This minibinder of 91 residues starts as four helices with no confident placement on its target, an MRG domain-containing protein from Pentapetalae. All structures here are computed, and every verdict on binding comes from those models rather than from measurement.

Target sequence: MGWGTCVLRYPKPDAKVDKEEQKNNVAKGKKRKSDSGIEKDNFSAEKLVKIQIPSTLKKQLVDDWEYVTQQDKLVKLPRSPNVDDILTKYLEYRSKKDGMMTDSIGEILKGIRCYFDKALPVMLLYKKERQQYHDSVENDTSPSTIYGAEHLLRLFVKLPELLAYVNIEEETLTRMQQKLLDFLKFLQKNQSTFFLSAYDESRASEGKGKGKDD

Starting design: QRRRLLEEEELLRIIQRDLGDYNLPYVIFLVKFFFPDLRFAIFSDKGPNAETRRLFNRQMDEILEEIEQLDDDEEGRRMKKDLKEFMKELR

Folding the sequences together gives this model.
């Protein structure tokens, strides 16, 4: 049983989907700035940044960063539970908690899984993890079957940047923030089960690469 | 640890910076490509209105311009091609 294939969906803007719009409030000309490496302040990014990542998960993110970038340690792959397992457990948790599961939760989780699979190799890895990714994930393998909570949590750090390029209505953003926060609290509730307490040096492929060509 | 010397929010910004931004236009493509699925699950009753579609299209135009400035490593070239093909279908 799996989450299915991440199917690309193309919303063709067909015909009049919306009523004609007479008044166009000018798009906010939030001017780009080249100061802290971010080009502009986007409305969606600022609103999404207000999603509070629970403090123990913030600590996990910092420890994760230190292990990988400062201590040259990596998560041992494949992880168990992997991202697919975690999403399945969350769906079961919501089914029991709500007494009745709604399709919207399942669709959100499919979306999260799809985002994770596409985002992992391009924005959820530190440089020191890229060789491990190439050694561990074959072309047709979903990263969500290899990686676990450590990398999934990183998605929530990048999410404001991802959503800055989509103008989302405030009501929709608020509902999405609430659902994402609920998922983060679930990760926190299961933090000791889902996250490794320490990374180690057991990087078999990395060990083969040391001093090989240099 | 340096966490005591930095606020948690500053450390999160450092983490966000240090996680790969190698293919920002591809990341933007992922967000905009999957946006309808996320909105459909959340909106329940309505698709995007005309203003949202115009903003989406404008943002995609801006992303296309930024994509042309990407470095030409193999991954970047593949992503440029895939994104251009996808965007032709959205327009």

Each mutant is built on and compared with the working design, the best one so far.

Problem: The first mutant combines L19->F, in a binder loop, with I28->D, in helix 2. Neither original residue has reliable contacts to read. How does the pair fare?

Solution: Predicted affinity decreases, and the binder remains unplaced. Burying a charge at position 28 could be costly, but the two changes cannot be separated.

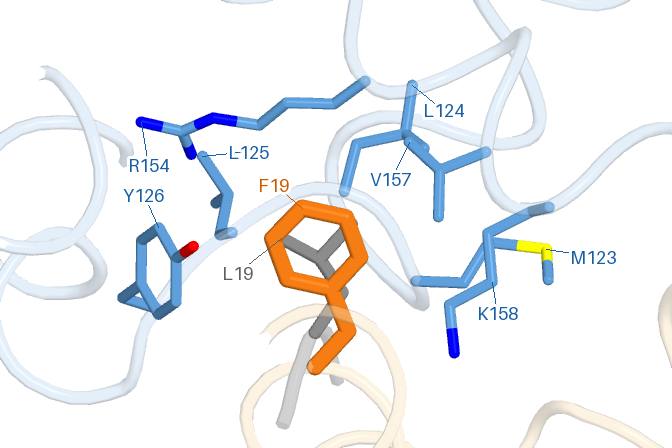
L19->F near target L125, Y126 and K158, with the old side chain gray, the new one orange and target residues blue. Throughout, dashed lines are the polar contacts of just the one model drawn; some don't hold up in repeat predictions, and the text doesn't count them.

Problem: D82, in helix 4, has no known partner either. What does D82->Y do?

Solution: Predicted affinity is about the same. Trading an acid for an aromatic ring leaves the pose uncertain, and the change is dropped.

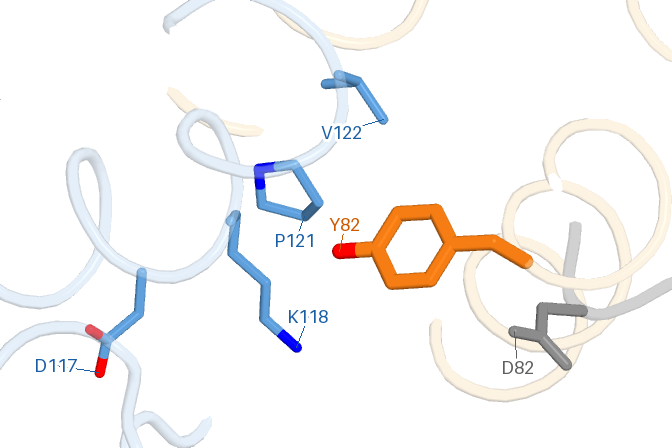
D82->Y with target D117, K118, P121 and V122, the old binder laid onto the new pose.

Problem: L55->M exchanges one greasy side chain for another in helix 3 of the still unplaced binder. What follows?

Solution: The mutant is predicted to bind about as well as the start and is set aside. M55 makes no lasting contact with the target, which may be why the swap matters little.

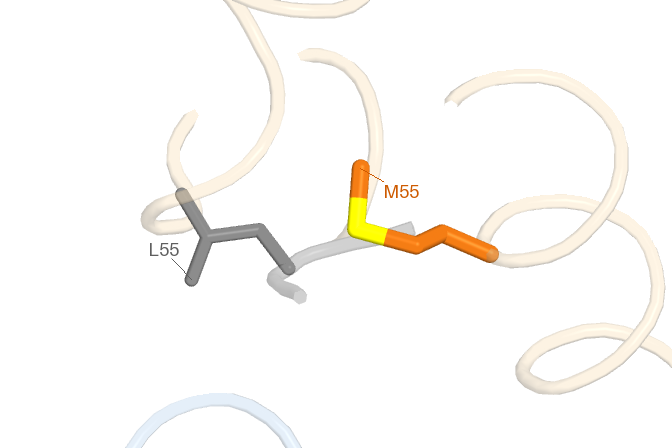
L55->M, the old binder laid onto the new pose, with no target residue close enough to draw.

Problem: E66->S in helix 3 and E89->S in helix 4 remove two acids with no established contacts. How does the prediction respond?

Solution: Predicted affinity holds roughly level. No dependable pose emerges, and neither serine is kept.

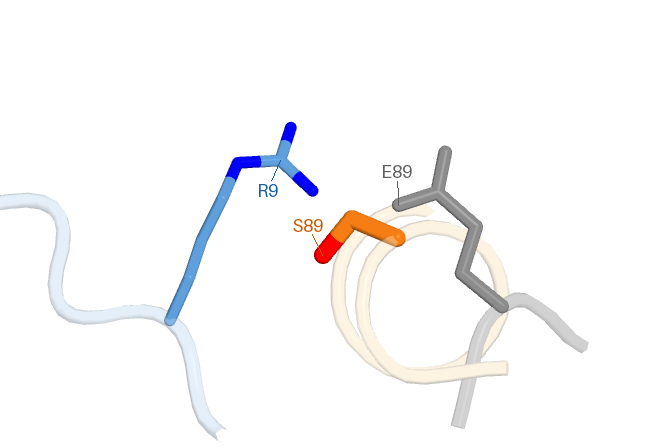
E89->S and target R9, the old binder laid onto the new pose.

Problem: I15->E adds a charge to helix 1, while E75->Q removes one from helix 4. Again the original contacts are unknown. What is the net effect?

Solution: This mutant is predicted to bind worse. Losing a hydrophobic side chain may matter, but without a trustworthy pose neither change can be blamed.

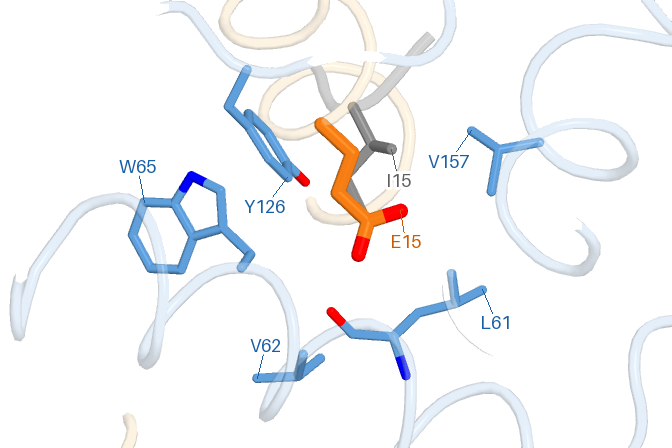
I15->E with target L61, V62, W65, Y126 and V157.

Problem: D37 sits in helix 2, also without a defined partner. What comes of D37->Y?

Solution: Predicted affinity increases greatly, and this becomes the working design. The binder now has a defined pose, with Y37 lying against target E107 and G111 and hydrogen bonding to E107, including its backbone. Tyrosine can probably cover the surface that glycine leaves open, whereas aspartate might have been repelled by E107.

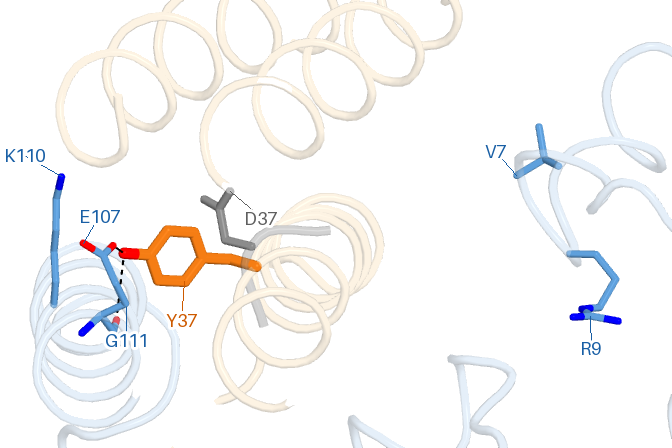
D37->Y with target E107, K110 and G111, and V7 and R9 also drawn.

Problem: Binder G20, in the loop, shares a backbone hydrogen bond with target L125. How does G20->E compare?

Solution: There is little change in predicted affinity, so glycine stays. The pose shifts and E20 only grazes target V122, M123, L125 and K127. Binder Y22 gains packing and a backbone hydrogen bond with target V122, perhaps offsetting the lost bond.

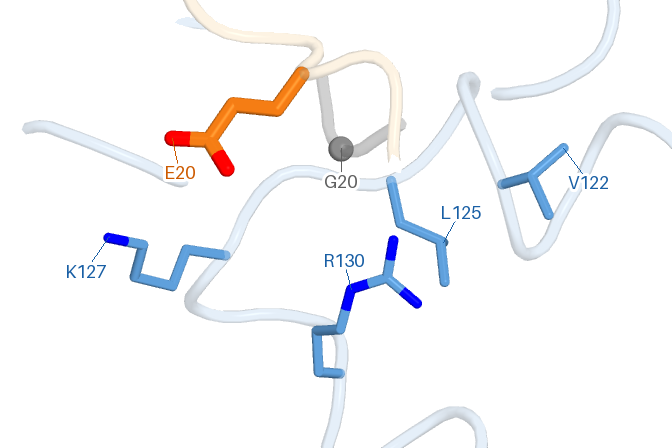
G20->E with target V122, L125, K127 and R130.

Problem: Binder Y22 rests on target R130, and F34, in helix 2, on target G111, I112 and Y115. What happens with Y22->R and F34->H together?

Solution: The pair is predicted to bind worse. R22 makes a backbone bond with target V122 but puts a positive charge beside R130. H34 hydrogen bonds to Y115 yet loses I112, and in the shifted pose binder E9 loses its salt bridge to target K58. Repulsion, poorer packing or both could be responsible.

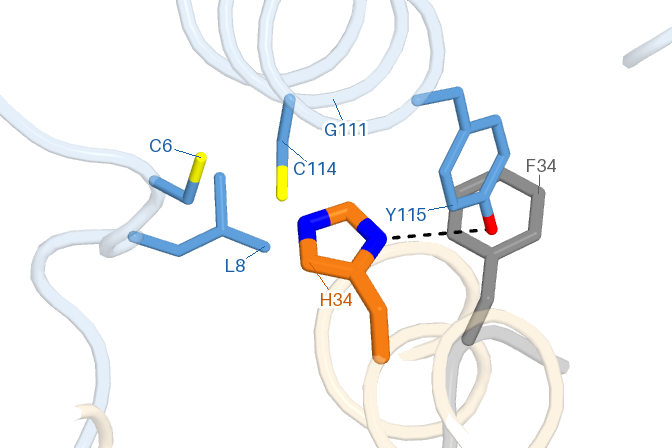
F34->H with target G111, C114 and Y115, the old binder laid onto the new pose.

Problem: F86, in helix 4, packs against target C114, Y115 and K118. What is the result of F86->Q?

Solution: Predicted affinity decreases. Q86 merely brushes K118, and as the binder moves, its A41 loses a backbone hydrogen bond to target S104. A polar amide seems a poor substitute for the ring's broad, nonpolar face.

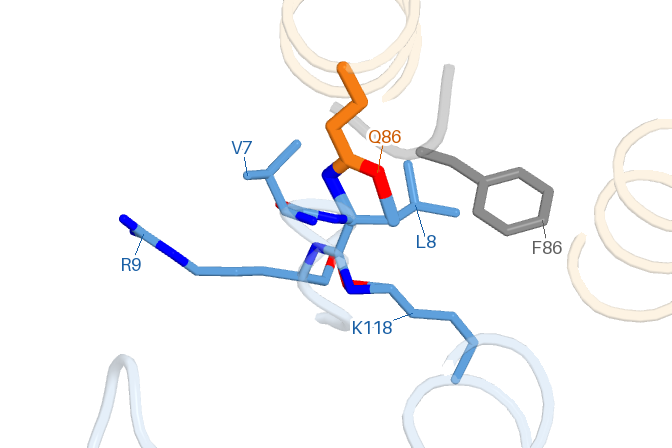
F86->Q with target V7, L8, R9 and K118, the old binder laid onto the new pose.

Problem: F86->E places an acid at that same site beside target C114, Y115 and K118. Which way does the prediction go?

Solution: The mutant is predicted to bind worse than the working design. E86 forms a salt bridge with K118 but leaves C114 and Y115, and binder Y37 and L38 lose packing on target E107 and I108. Both substitutions suggest that hydrophobic coverage counts for more here than a charge pair.

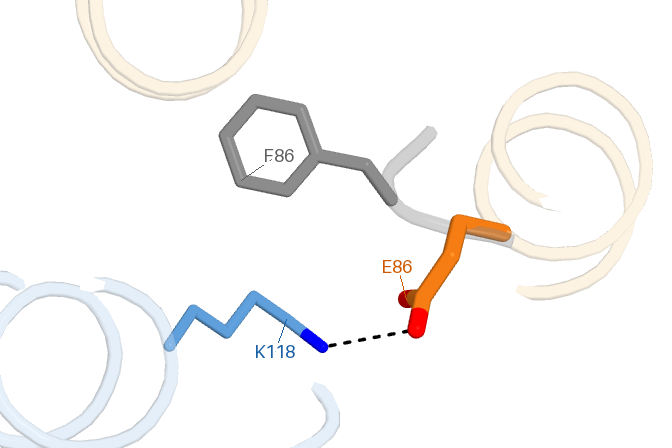
F86->E and target K118, the old binder laid onto the new pose.

Problem: V31, in helix 2, touches target Y115, L162, L163 and V166, while E74, in helix 4, has no consistent partner. What do V31->A and E74->P do together?

Solution: Predicted affinity increases, and both changes enter the working design. A31 touches only L162, and P74 stays clear of the target. In the adjusted pose, binder F35 gains target L162 and L163 while leaving T172, and Y22 packs against target V122, although G20 loses its bond to L125. Alanine may let helix 2 settle more snugly, but proline could also contribute by reshaping the binder.

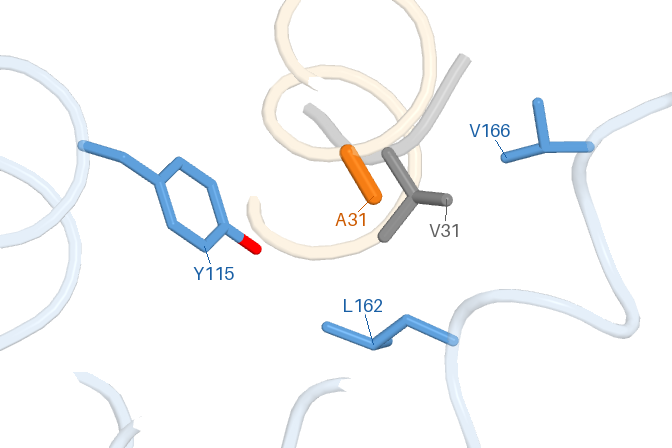
V31->A with target Y115, L162 and V166, the old binder laid onto the new pose.

Problem: R39, in helix 2, forms a salt bridge with target E169 and leans on T172. How does R39->E fare?

Solution: Reversing the charge decreases predicted affinity. E39 still reaches T172, but the salt bridge is gone and the pose shifts, bringing binder K81 near the similarly charged target R9. The lost attraction to E169 is the likeliest cause.

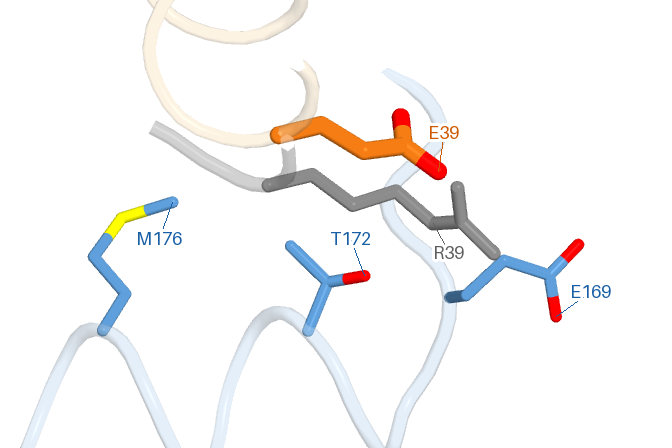
R39->E with target E169, T172 and M176.

Problem: Binder Y22 now packs against target V122 and R130 and hydrogen bonds to the backbones of V122 and L125. P25, in helix 2, touches target V26. What follows from Y22->R with P25->F?

Solution: This combination is predicted to bind worse. R22 keeps the backbone bond to V122 but loses the packing there and the bond to L125, and it again sits near positive R130. F25 finds no stable partner. Arginine looks ill suited to this spot, though it is never tested alone.

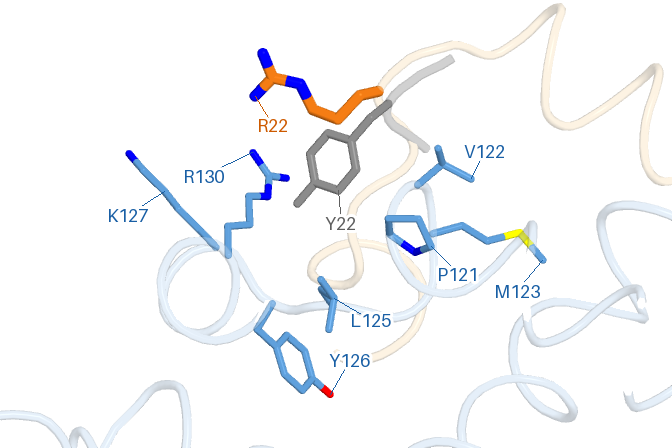
Y22->R with target V122, L125, K127 and R130.

Problem: F35, in helix 2, lies among target L159, L162, L163, V166, I168 and M176. What does adding a hydroxyl through F35->Y do?

Solution: Predicted affinity decreases. Y35 keeps V166 and I168 and picks up T172, but loses the leucines and M176 as the pose shifts. The greasy pocket probably offers the hydroxyl neither room nor a partner.

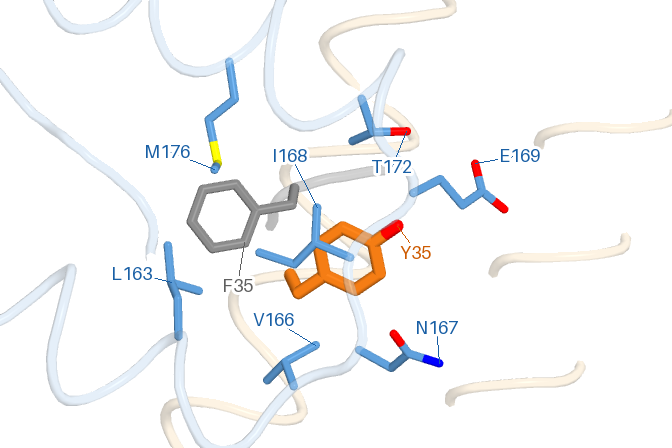
F35->Y with target L163, V166, I168, T172 and M176.

Problem: In the working design, loop residue G20 only skims target V122, M123 and K158. What about G20->V?

Solution: The mutant is predicted to bind better, and valine is kept. V20 makes only glancing contact with target V122, M123 and L125, so contacts do not explain the gain. A branched, uncharged side chain may steady the loop in a way that glutamate, tried on an earlier working design, does not.

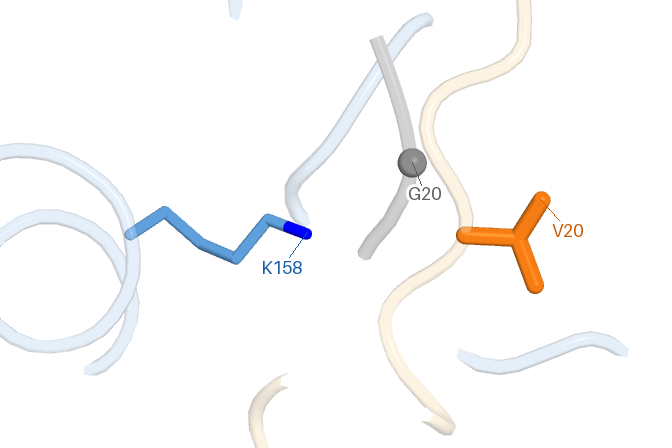
G20->V and target K158.

The best design overall carries G20->V, V31->A, D37->Y and E74->P. It has a confidently modelled interface and is predicted to bind far better than the start.

Final design: QRRRLLEEEELLRIIQRDLVDYNLPYVIFLAKFFFPYLRFAIFSDKGPNAETRRLFNRQMDEILEEIEQLDDDPEGRRMKKDLKEFMKELR

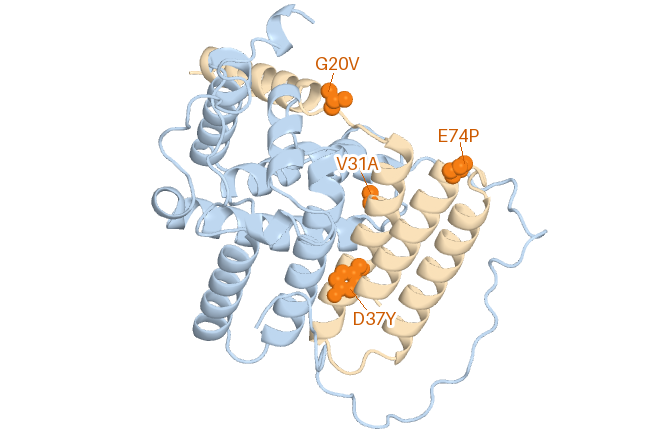
The final complex, with the target pale blue, the binder pale orange and side chains that differ from the start as orange spheres.

For this target, the predictions favor a largely hydrophobic face on binder helix 2. Tyrosine at 37, against target E107 and G111, gives the largest predicted gain. F35 fills the pocket around target L159, L162 and L163, with F34 nearby on target I112 and Y115, and L38 and I42 on target I108 and M176. Alanine suits position 31, at least alongside P74. At the edge, a positive residue at 39 pairs with target E169.

The flanks add more nonpolar contact. In the final model, binder I15 meets target L61, V62 and W65, L19 lies along target L124 to Y126, and Y22 covers target V122. The models prefer valine to glycine at 20, and phenylalanine at 86 for target C114, Y115 and K118.

The predictions argue against a hydroxyl at 35, an acid at 39, and glutamine or glutamate at 86, even when a salt bridge results. Charges at 15, 22 and 28 and histidine at 34 also look unfavorable, with less certainty because each is tested only alongside another change.